Nanobody mutants against a plasmid stabilization system protein

The target was a plasmid stabilization system protein. The site on it was mostly helical, with a strand and a loop alongside, and combined a hydrophobic patch with polar and charged side chains. All structures and outcomes here were computed with a structure prediction model, not measured, and real binding may differ.

Target sequence: MSFQVRLNKKIRSILFSLPRSHQVRIGGLIDKLSENPYPSKARFVAISSANFDIKKCKGHQTRFRVQLGEYRLIYEVDEPNQLVLILKLDTRGDAY

Starting nanobody (VHH) sequence: EVQLVESGGGLVQAGGSLRLSCVASGITSSRLSMAWYRQPPGNERDWVATIFSSIKFYADSVKGRFTVSRDNAKNTLYLQMNSLEPEDTATYYCWDQDTDIWGQGTLVTVSS

Predicted structure:
């Protein structure tokens, strides 16, 4: 099962303004989302393989967030169309 | 050490299709971002499409007609160009963001 990941021009601009190490990590997240955009329910998988802590957004059925160090990415899954829409890439989580 | 070689250019009638390839050599790790640019005769080089990880971006002028893709196993970037128009006539260049290396280009000519 494979999902197409999309983002708009604003988020593209933010992504390419980041240092390369951050871009590499976000690229890894995108690869994971294209294969399986949902949180893992397996406890051991979260420890051994996931660099990504995916959580569902409150009040939303298909919207998720991932904390990536100082960055937070919010996306929505459109399962009927097999799409993942990146909605927000925030360079500050909560301490700002 | 890193070299990009484009191929697949040529003469095609309007409405036709072409598939460009860009083979990268001298690369030892997976690539994050690669792009296609084009330079119409007598004009500046314009962005066409970018692939970042599995995400694809397109210039408005080619959206819906062109598809960028890549095969990491073959170190090859592709550009599928459909519904070609005379305004698509240009030298097409492959760019690798990781190394900031450009290919030498492949000429596409779309006749009316």
């Amino acid at each position: 099962m494979s999902f197409q990941v999309r983002l708009n021009k604003k988020i593209r601009s933010i992504l390419f303004s980041l240092p390369r190490s951050h871009q590499v990590r976000i690229g890894g997240l995108i690869d994971k989302l294209s294969e399986n955009p949902y949180p893992s329910k397996a406890r051991f998988v979260a420890i051994s393989s996931a660099n990504f802590d995916i959580k569902k957004c409150k009040g939303h059925q298909t919207r998720f967030r991932v904390q990536l160090g100082e960055y937070r990415l919010i996306y929505e899954v459109d399962e009927p169309n097999q799409l993942v829409l990146i909605l927000k890439l925030d360079t500050r989580g909560d301490a700002y | 050490e890193v070299q990009l070689v484009e191929s697949g250019g040529g003469l095609v009638q309007a409405g036709g299709s072409l598939r460009l390839s860009c083979v990268a050599s001298g690369i030892t790790s997976s690539r994050l971002s690669m792009a296609w640019y084009r330079q119409p005769p007598g004009n500046e080089r314009d962005w066409v499409a970018t692939i970042f990880s599995s995400i694809k971006f397109y210039a408005d002028s080619v959206k819906g007609r062109f598809t960028v893709s890549r095969d990491n196993a073959k170190n090859t970037l592709y550009l599928q160009m459909n519904s070609l128009e005379p305004e698509d006539t240009a030298t097409y260049y492959c760019w690798d963001q990781d190394t900031d290396i450009w290919g030498q280009g492949t000429l596409v000519t779309v006749s009316s």

Residues were numbered sequentially along each chain, not by an antibody scheme. At the start, the binder's CDR2 laid F52, I55 and F57 across the hydrophobic patch, while Q97 and D98 in CDR3 met target Q23 and R20. Each mutant was made from the best design so far, called the current lead, and compared with it.

S30R replaced a CDR1 serine that had no steady contact with the target. If this mutation were made, binding would probably stay about the same. The arginine formed a salt bridge with target D31, but an exposed ion pair may only just repay the cost of shedding water and ordering a long side chain. The starting design remained the current lead.

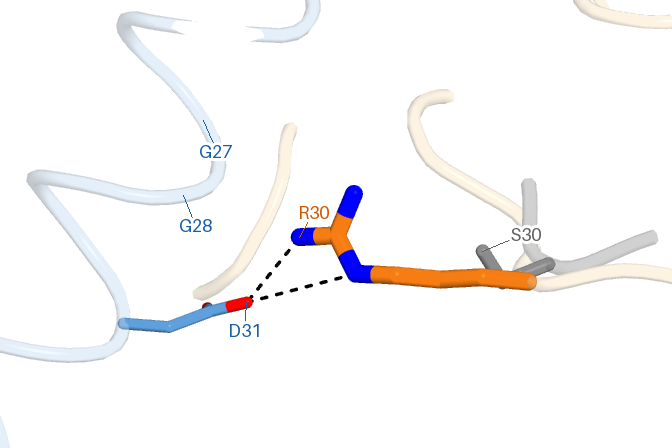
Binder S30R near target G27, G28 and D31, with the old side chain in gray, the new one in orange and target residues in blue. The close-ups each come from a single predicted structure, whose polar contacts are dashed; the text goes by what most predictions agree on, which may be fewer bonds.

S33R changed another CDR1 serine, one that only grazed target F16. Next to the current lead, this mutant was predicted to bind better, and it was carried forward. R33 packed against F16, while in CDR2 S54 gained two hydrogen bonds to target D31 and S53 lost contact with target I30. Arginine probably helped by reaching an aromatic ring that serine was too short to cover, and the new bonds may have contributed too.

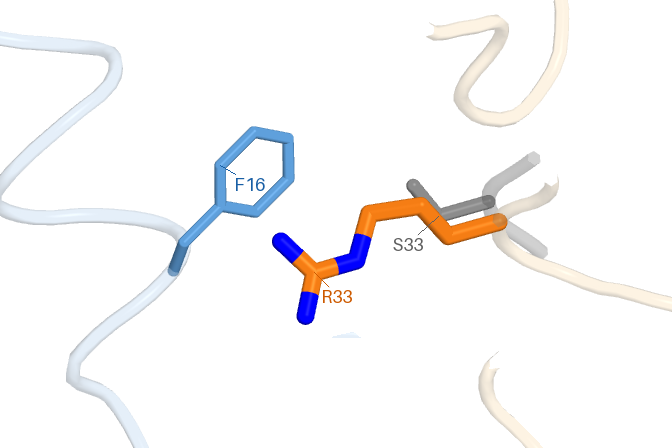
Binder S33R beside target F16.

F52Q put a polar amide in place of the CDR2 ring that lay against target L15, F16, Q23, G27 and I30. Predicted affinity following this mutation turned out far lower, and F52 was kept. The mutant could not be placed on the target with confidence. Glutamine was probably a poor substitute for a broad nonpolar ring at the centre of the patch.

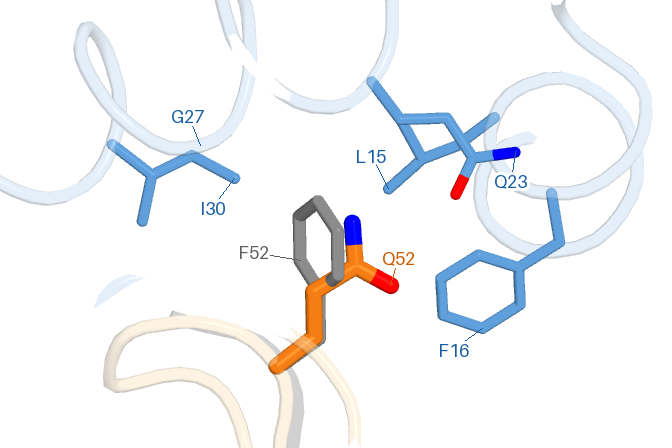
Binder F52Q, laid onto the earlier design's pose, with target L15, F16, Q23, G27 and I30.

R33P and S54N together changed the CDR1 arginine resting on target F16 and the CDR2 serine bonded to target D31. Carrying both, the binder was predicted to be severely impaired relative to the current lead, and neither was retained. No reliable pose emerged. Proline may have removed packing and strained the backbone, and asparagine may have upset the hydrogen bonds, but the two effects could not be separated.

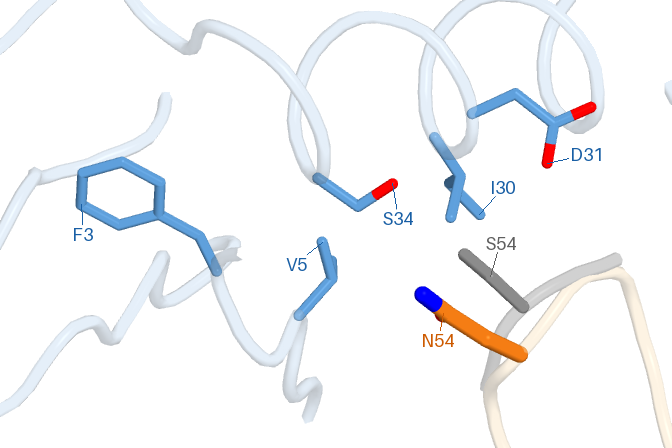
Binder S54N with target F3, V5, I30, D31 and S34.

S54F altered only that serine, which held target D31 through both a backbone and a side-chain hydrogen bond. The predicted direction for binding was downward, so S54 stayed. The pose was too uncertain to assign new contacts. Phenylalanine lacked the hydroxyl and probably put too much nonpolar bulk beside the carboxylate.

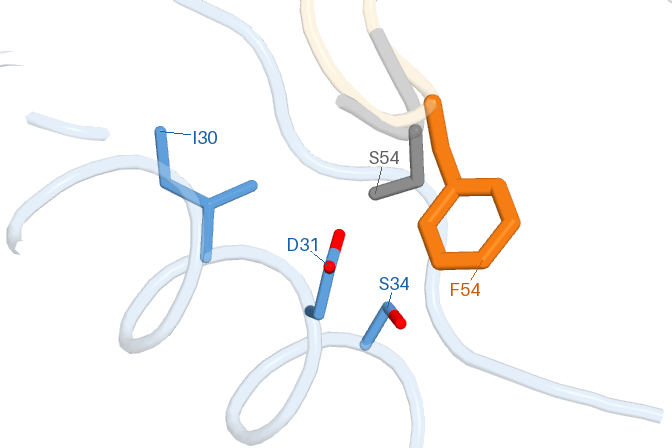
Binder S54F with target I30, D31 and S34.

I55D introduced a negative charge where the CDR2 isoleucine had nestled against target V5, L7 and I30. If this mutation were made, binding would probably be badly compromised, and it was dropped. The model found no dependable arrangement for the complex. A likely reason was the cost of burying a carboxylate among three aliphatic side chains that could not replace its bonds to water.

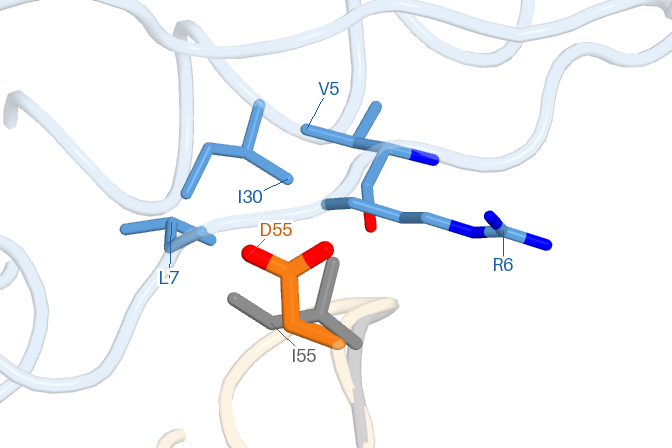
Binder I55D, laid onto the earlier design's pose, with target V5, R6, L7 and I30.

F52I exchanged the ring touching target L15, F16, Q23, G27 and I30 for a smaller, branched hydrophobic side chain. Next to the current lead, the mutant was predicted to bind far worse, and F52 again stayed. Its placement was uncertain. Taken with F52Q, this suggested that hydrophobicity alone was insufficient and that the ring's size and flat shape mattered, perhaps for lying close to the helix where G27 left room.

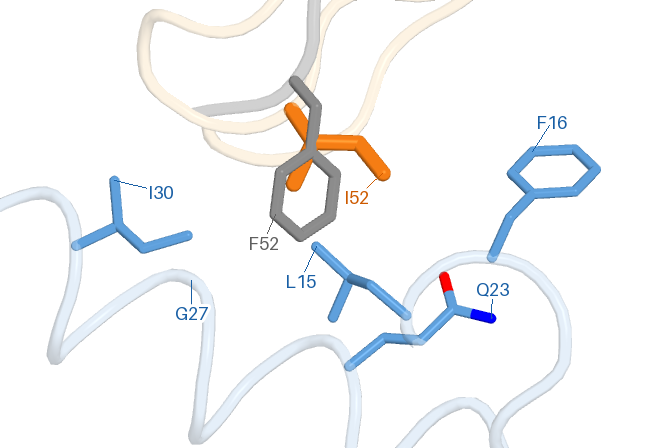
Binder F52I with target L15, F16, Q23, G27 and I30.

T50S removed a methyl group from a CDR2 threonine in marginal contact with target F16. Computed affinity turned out lower, and T50 was retained. The serine made no steady target contact. So faint a contact explained little by itself, though the methyl may also have supported neighbouring binder side chains.

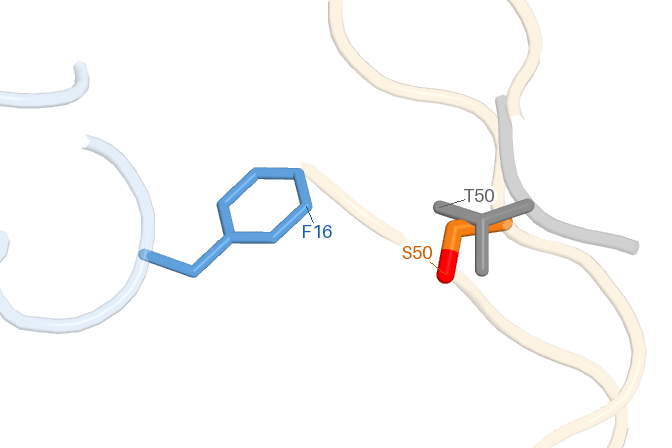
Binder T50S beside target F16.

L32M substituted a more flexible side chain for the CDR1 leucine, which in the current lead lay against target R20, Q23 and V24. Carrying L32M, the binder was expected to be essentially unchanged in binding, and the mutation was not adopted. Methionine kept only the V24 contact, and a salt bridge between binder framework D60 and target K9 disappeared. The lost contacts apparently contributed little.

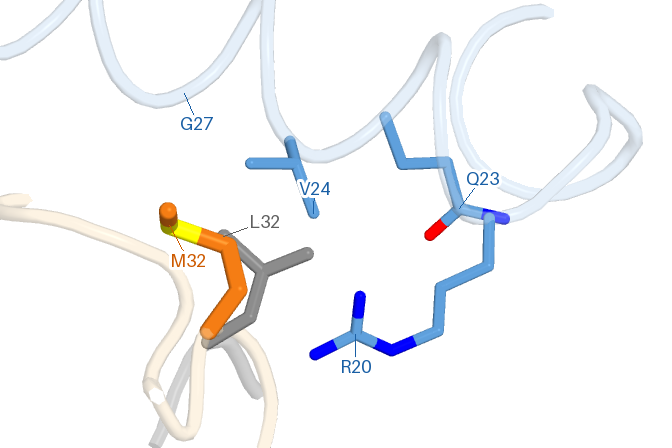
Binder L32M with target R20, Q23, V24 and G27.

S53H enlarged a CDR2 serine that touched target G27 and hydrogen bonded to its backbone and to target D31. For predicted binding the direction was upward, and this mutant became the current lead. Histidine packed against both G27 and D31 and kept a hydrogen bond to D31, although the bridge from binder D60 to target K9 was lost. The ring probably filled space over the glycine while still giving the aspartate a polar partner.

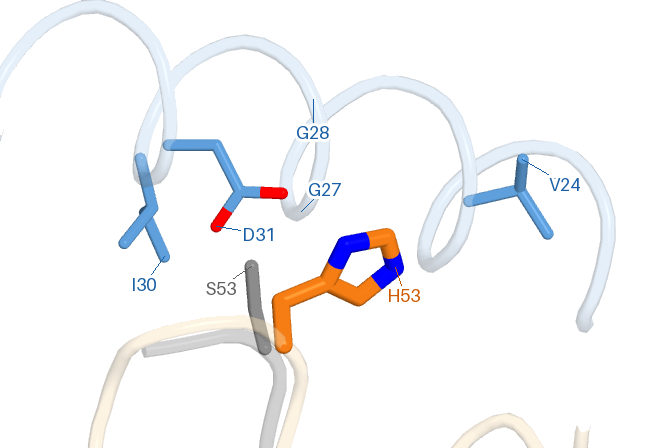
Binder S53H with target V24, G27, G28, I30 and D31.

S30R and F57Y were made together. In CDR1, S30 had brushed target R20, while in CDR2, F57 had rested on target L7, R12 and F16. If both mutations were made, binding would probably improve, and both were carried forward. R30 had no steady contact, Y57 touched R12 and F16 but not L7, and binder I55 lost target I30. These contacts did not explain the gain. The neutral result for S30R earlier hinted at the tyrosine, but neither mutation was tested alone in this background.

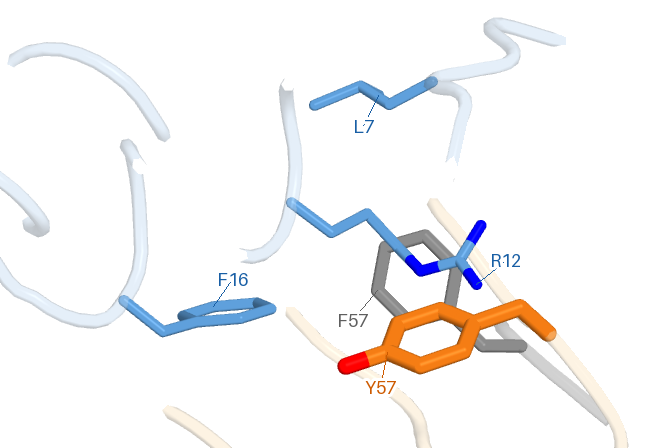
Binder F57Y with target L7, R12 and F16.

L32Y and Y57S enlarged the CDR1 leucine on target R20, Q23 and V24 and shrank the CDR2 tyrosine on target R12 and F16. Next to the current lead, the double mutant was modelled as binding far worse, and it was set aside. Y32 only skimmed R20, and S57 kept R12 but lost F16. Binder I55 traded target V5 for I30, and binder Q97 lost its hydrogen bond to Q23. Either a poor fit at 32 or the missing ring at 57 could have been responsible, as could both.

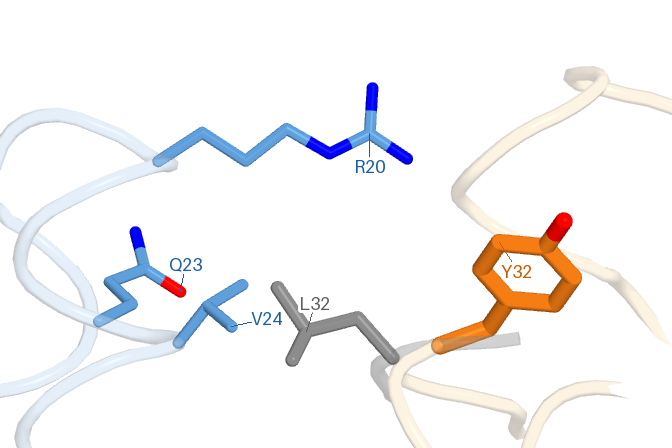
Binder L32Y with target R20, Q23 and V24.

Q97F replaced the CDR3 glutamine that hydrogen bonded to target Q23. Predicted affinity after the mutation came out much lower, so Q97 stayed. The phenylalanine hardly reached Q23, and the binder shifted on the target. A bulky ring unable to pair with the amide probably disturbed the fit beyond that one bond.

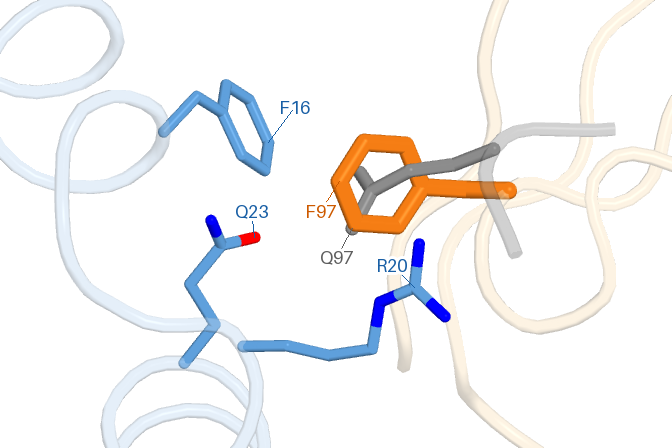
Binder Q97F with target F16, R20 and Q23.

H53A cut back the CDR2 histidine, which in the current lead packed against target G27 and D31 and hydrogen bonded to both. Carrying alanine, the binder was impaired in predicted binding, and H53 was kept. A53 still touched G27 but made neither bond, while binder F52 and I55 gained contact with target I30. That extra packing apparently could not replace the histidine's polar bonds and larger surface.

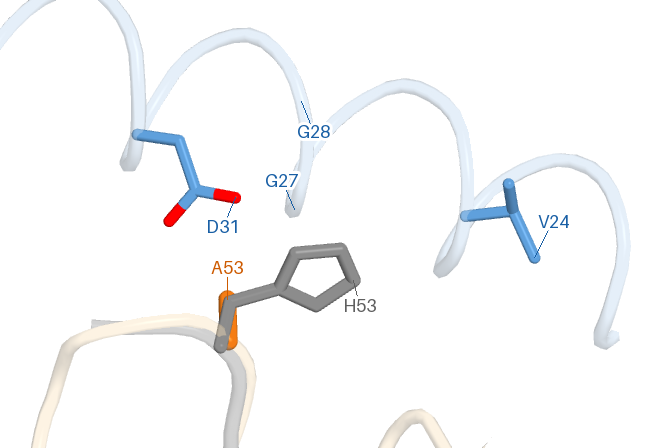
Binder H53A with target V24, G27, G28 and D31.

S29V placed a branched nonpolar residue at a CDR1 position with no steady target contact. The expected direction for binding was downward, and S29 remained. Valine made no steady contact either, but binder L32 lost target V24, binder Q97 lost its bond to target Q23, and binder I55 exchanged target V5 for I30. The effect was probably indirect, through the shape of CDR1.

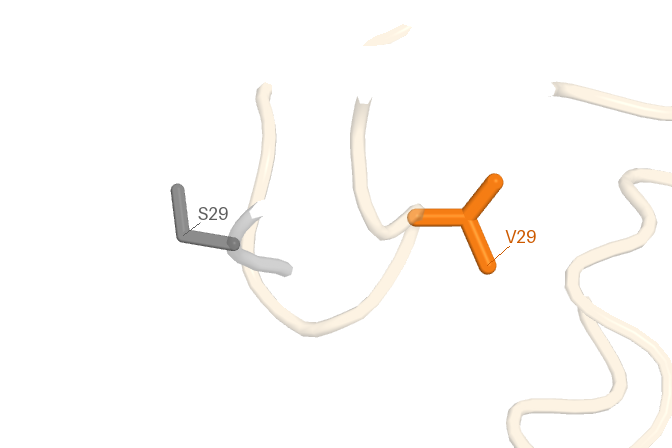
Binder S29V, with the old binder laid onto the new pose and no target residue close enough to draw.

L32G and S54G removed the CDR1 side chain lying on target R20, Q23 and V24 and that of the CDR2 serine bonded to target D31. If both mutations were made, binding would probably be compromised, and neither was taken forward. G32 just grazed R20, and G54 had only faint contacts with target V5, I30 and D31, without the hydrogen bonds. Binder I55 regained I30. Lost packing, lost bonds and more flexible loops could each have contributed.

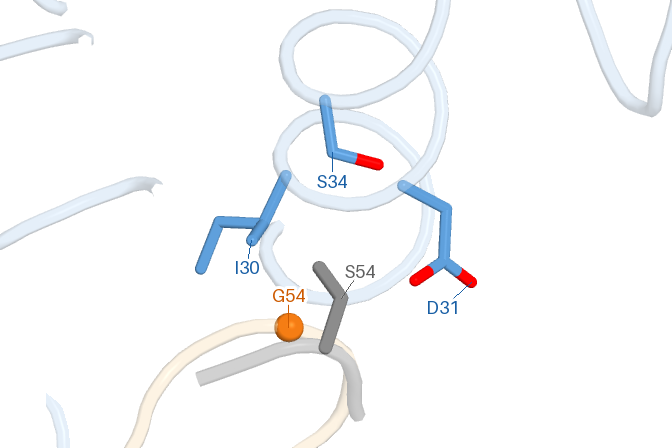
Binder S54G with target I30, D31 and S34.

Y57W offered a larger ring system in place of the CDR2 tyrosine on target R12 and F16. Next to the current lead, this mutant was predicted to bind better, and it was adopted. Tryptophan kept both contacts, and binder F52 and I55 each gained packing against target I30. The indole may have covered the arginine and phenylalanine more fully and helped CDR2 settle onto the patch.

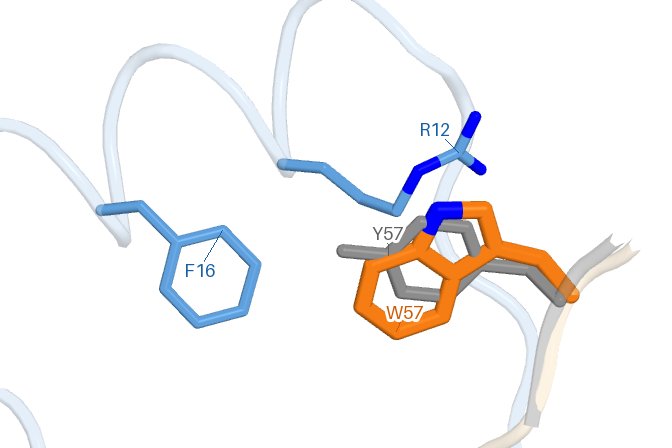
Binder Y57W with target R12 and F16.

That mutant was the best design overall, differing from the start by S30R, S33R, S53H and F57W. It was predicted to bind far better than the starting nanobody, with moderate confidence in the modelled interface.

Final sequence: EVQLVESGGGLVQAGGSLRLSCVASGITSRRLRMAWYRQPPGNERDWVATIFHSIKWYADSVKGRFTVSRDNAKNTLYLQMNSLEPEDTATYYCWDQDTDIWGQGTLVTVSS

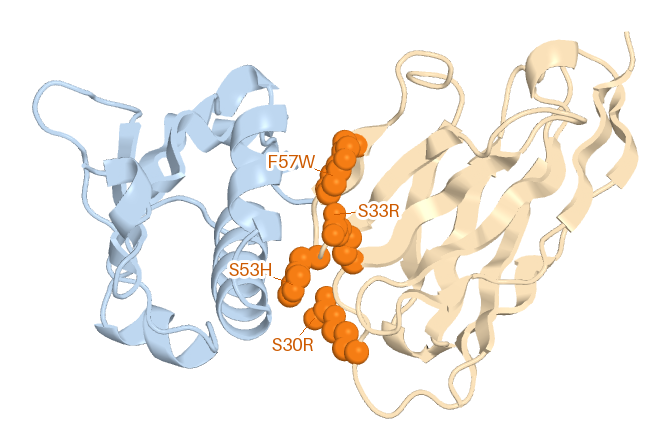
The whole final complex, with the target in pale blue, the binder in pale orange and side chains that differ from the start as orange spheres.

The predictions favored an interface carried mainly by the binder's CDR2. Its nonpolar part called for phenylalanine at 52 against target L15, F16 and G27, an aliphatic residue such as isoleucine at 55 against target V5, L7 and I30, and a large aromatic at 57, preferably tryptophan, over target R12 and F16. Target D31 was best served by hydrogen bond donors, with histidine at binder position 53 and a small serine at 54. Around this core, the preferred binder had arginine at 33 and threonine at 50 near target F16, and glutamine at 97 for target Q23. Leucine and methionine did about equally well at binder position 32. Binder D98 retained its salt bridge to target R20 but was never varied.

The predictions argued against losing the ring at binder position 52, putting an acidic residue at 55, trimming 50 or 53, placing phenylalanine at the polar positions 54 and 97, or introducing valine at 29. Salt bridges from binder positions 30 and 60 appeared to matter little compared with close packing on the hydrophobic patch and hydrogen bonds at its edges.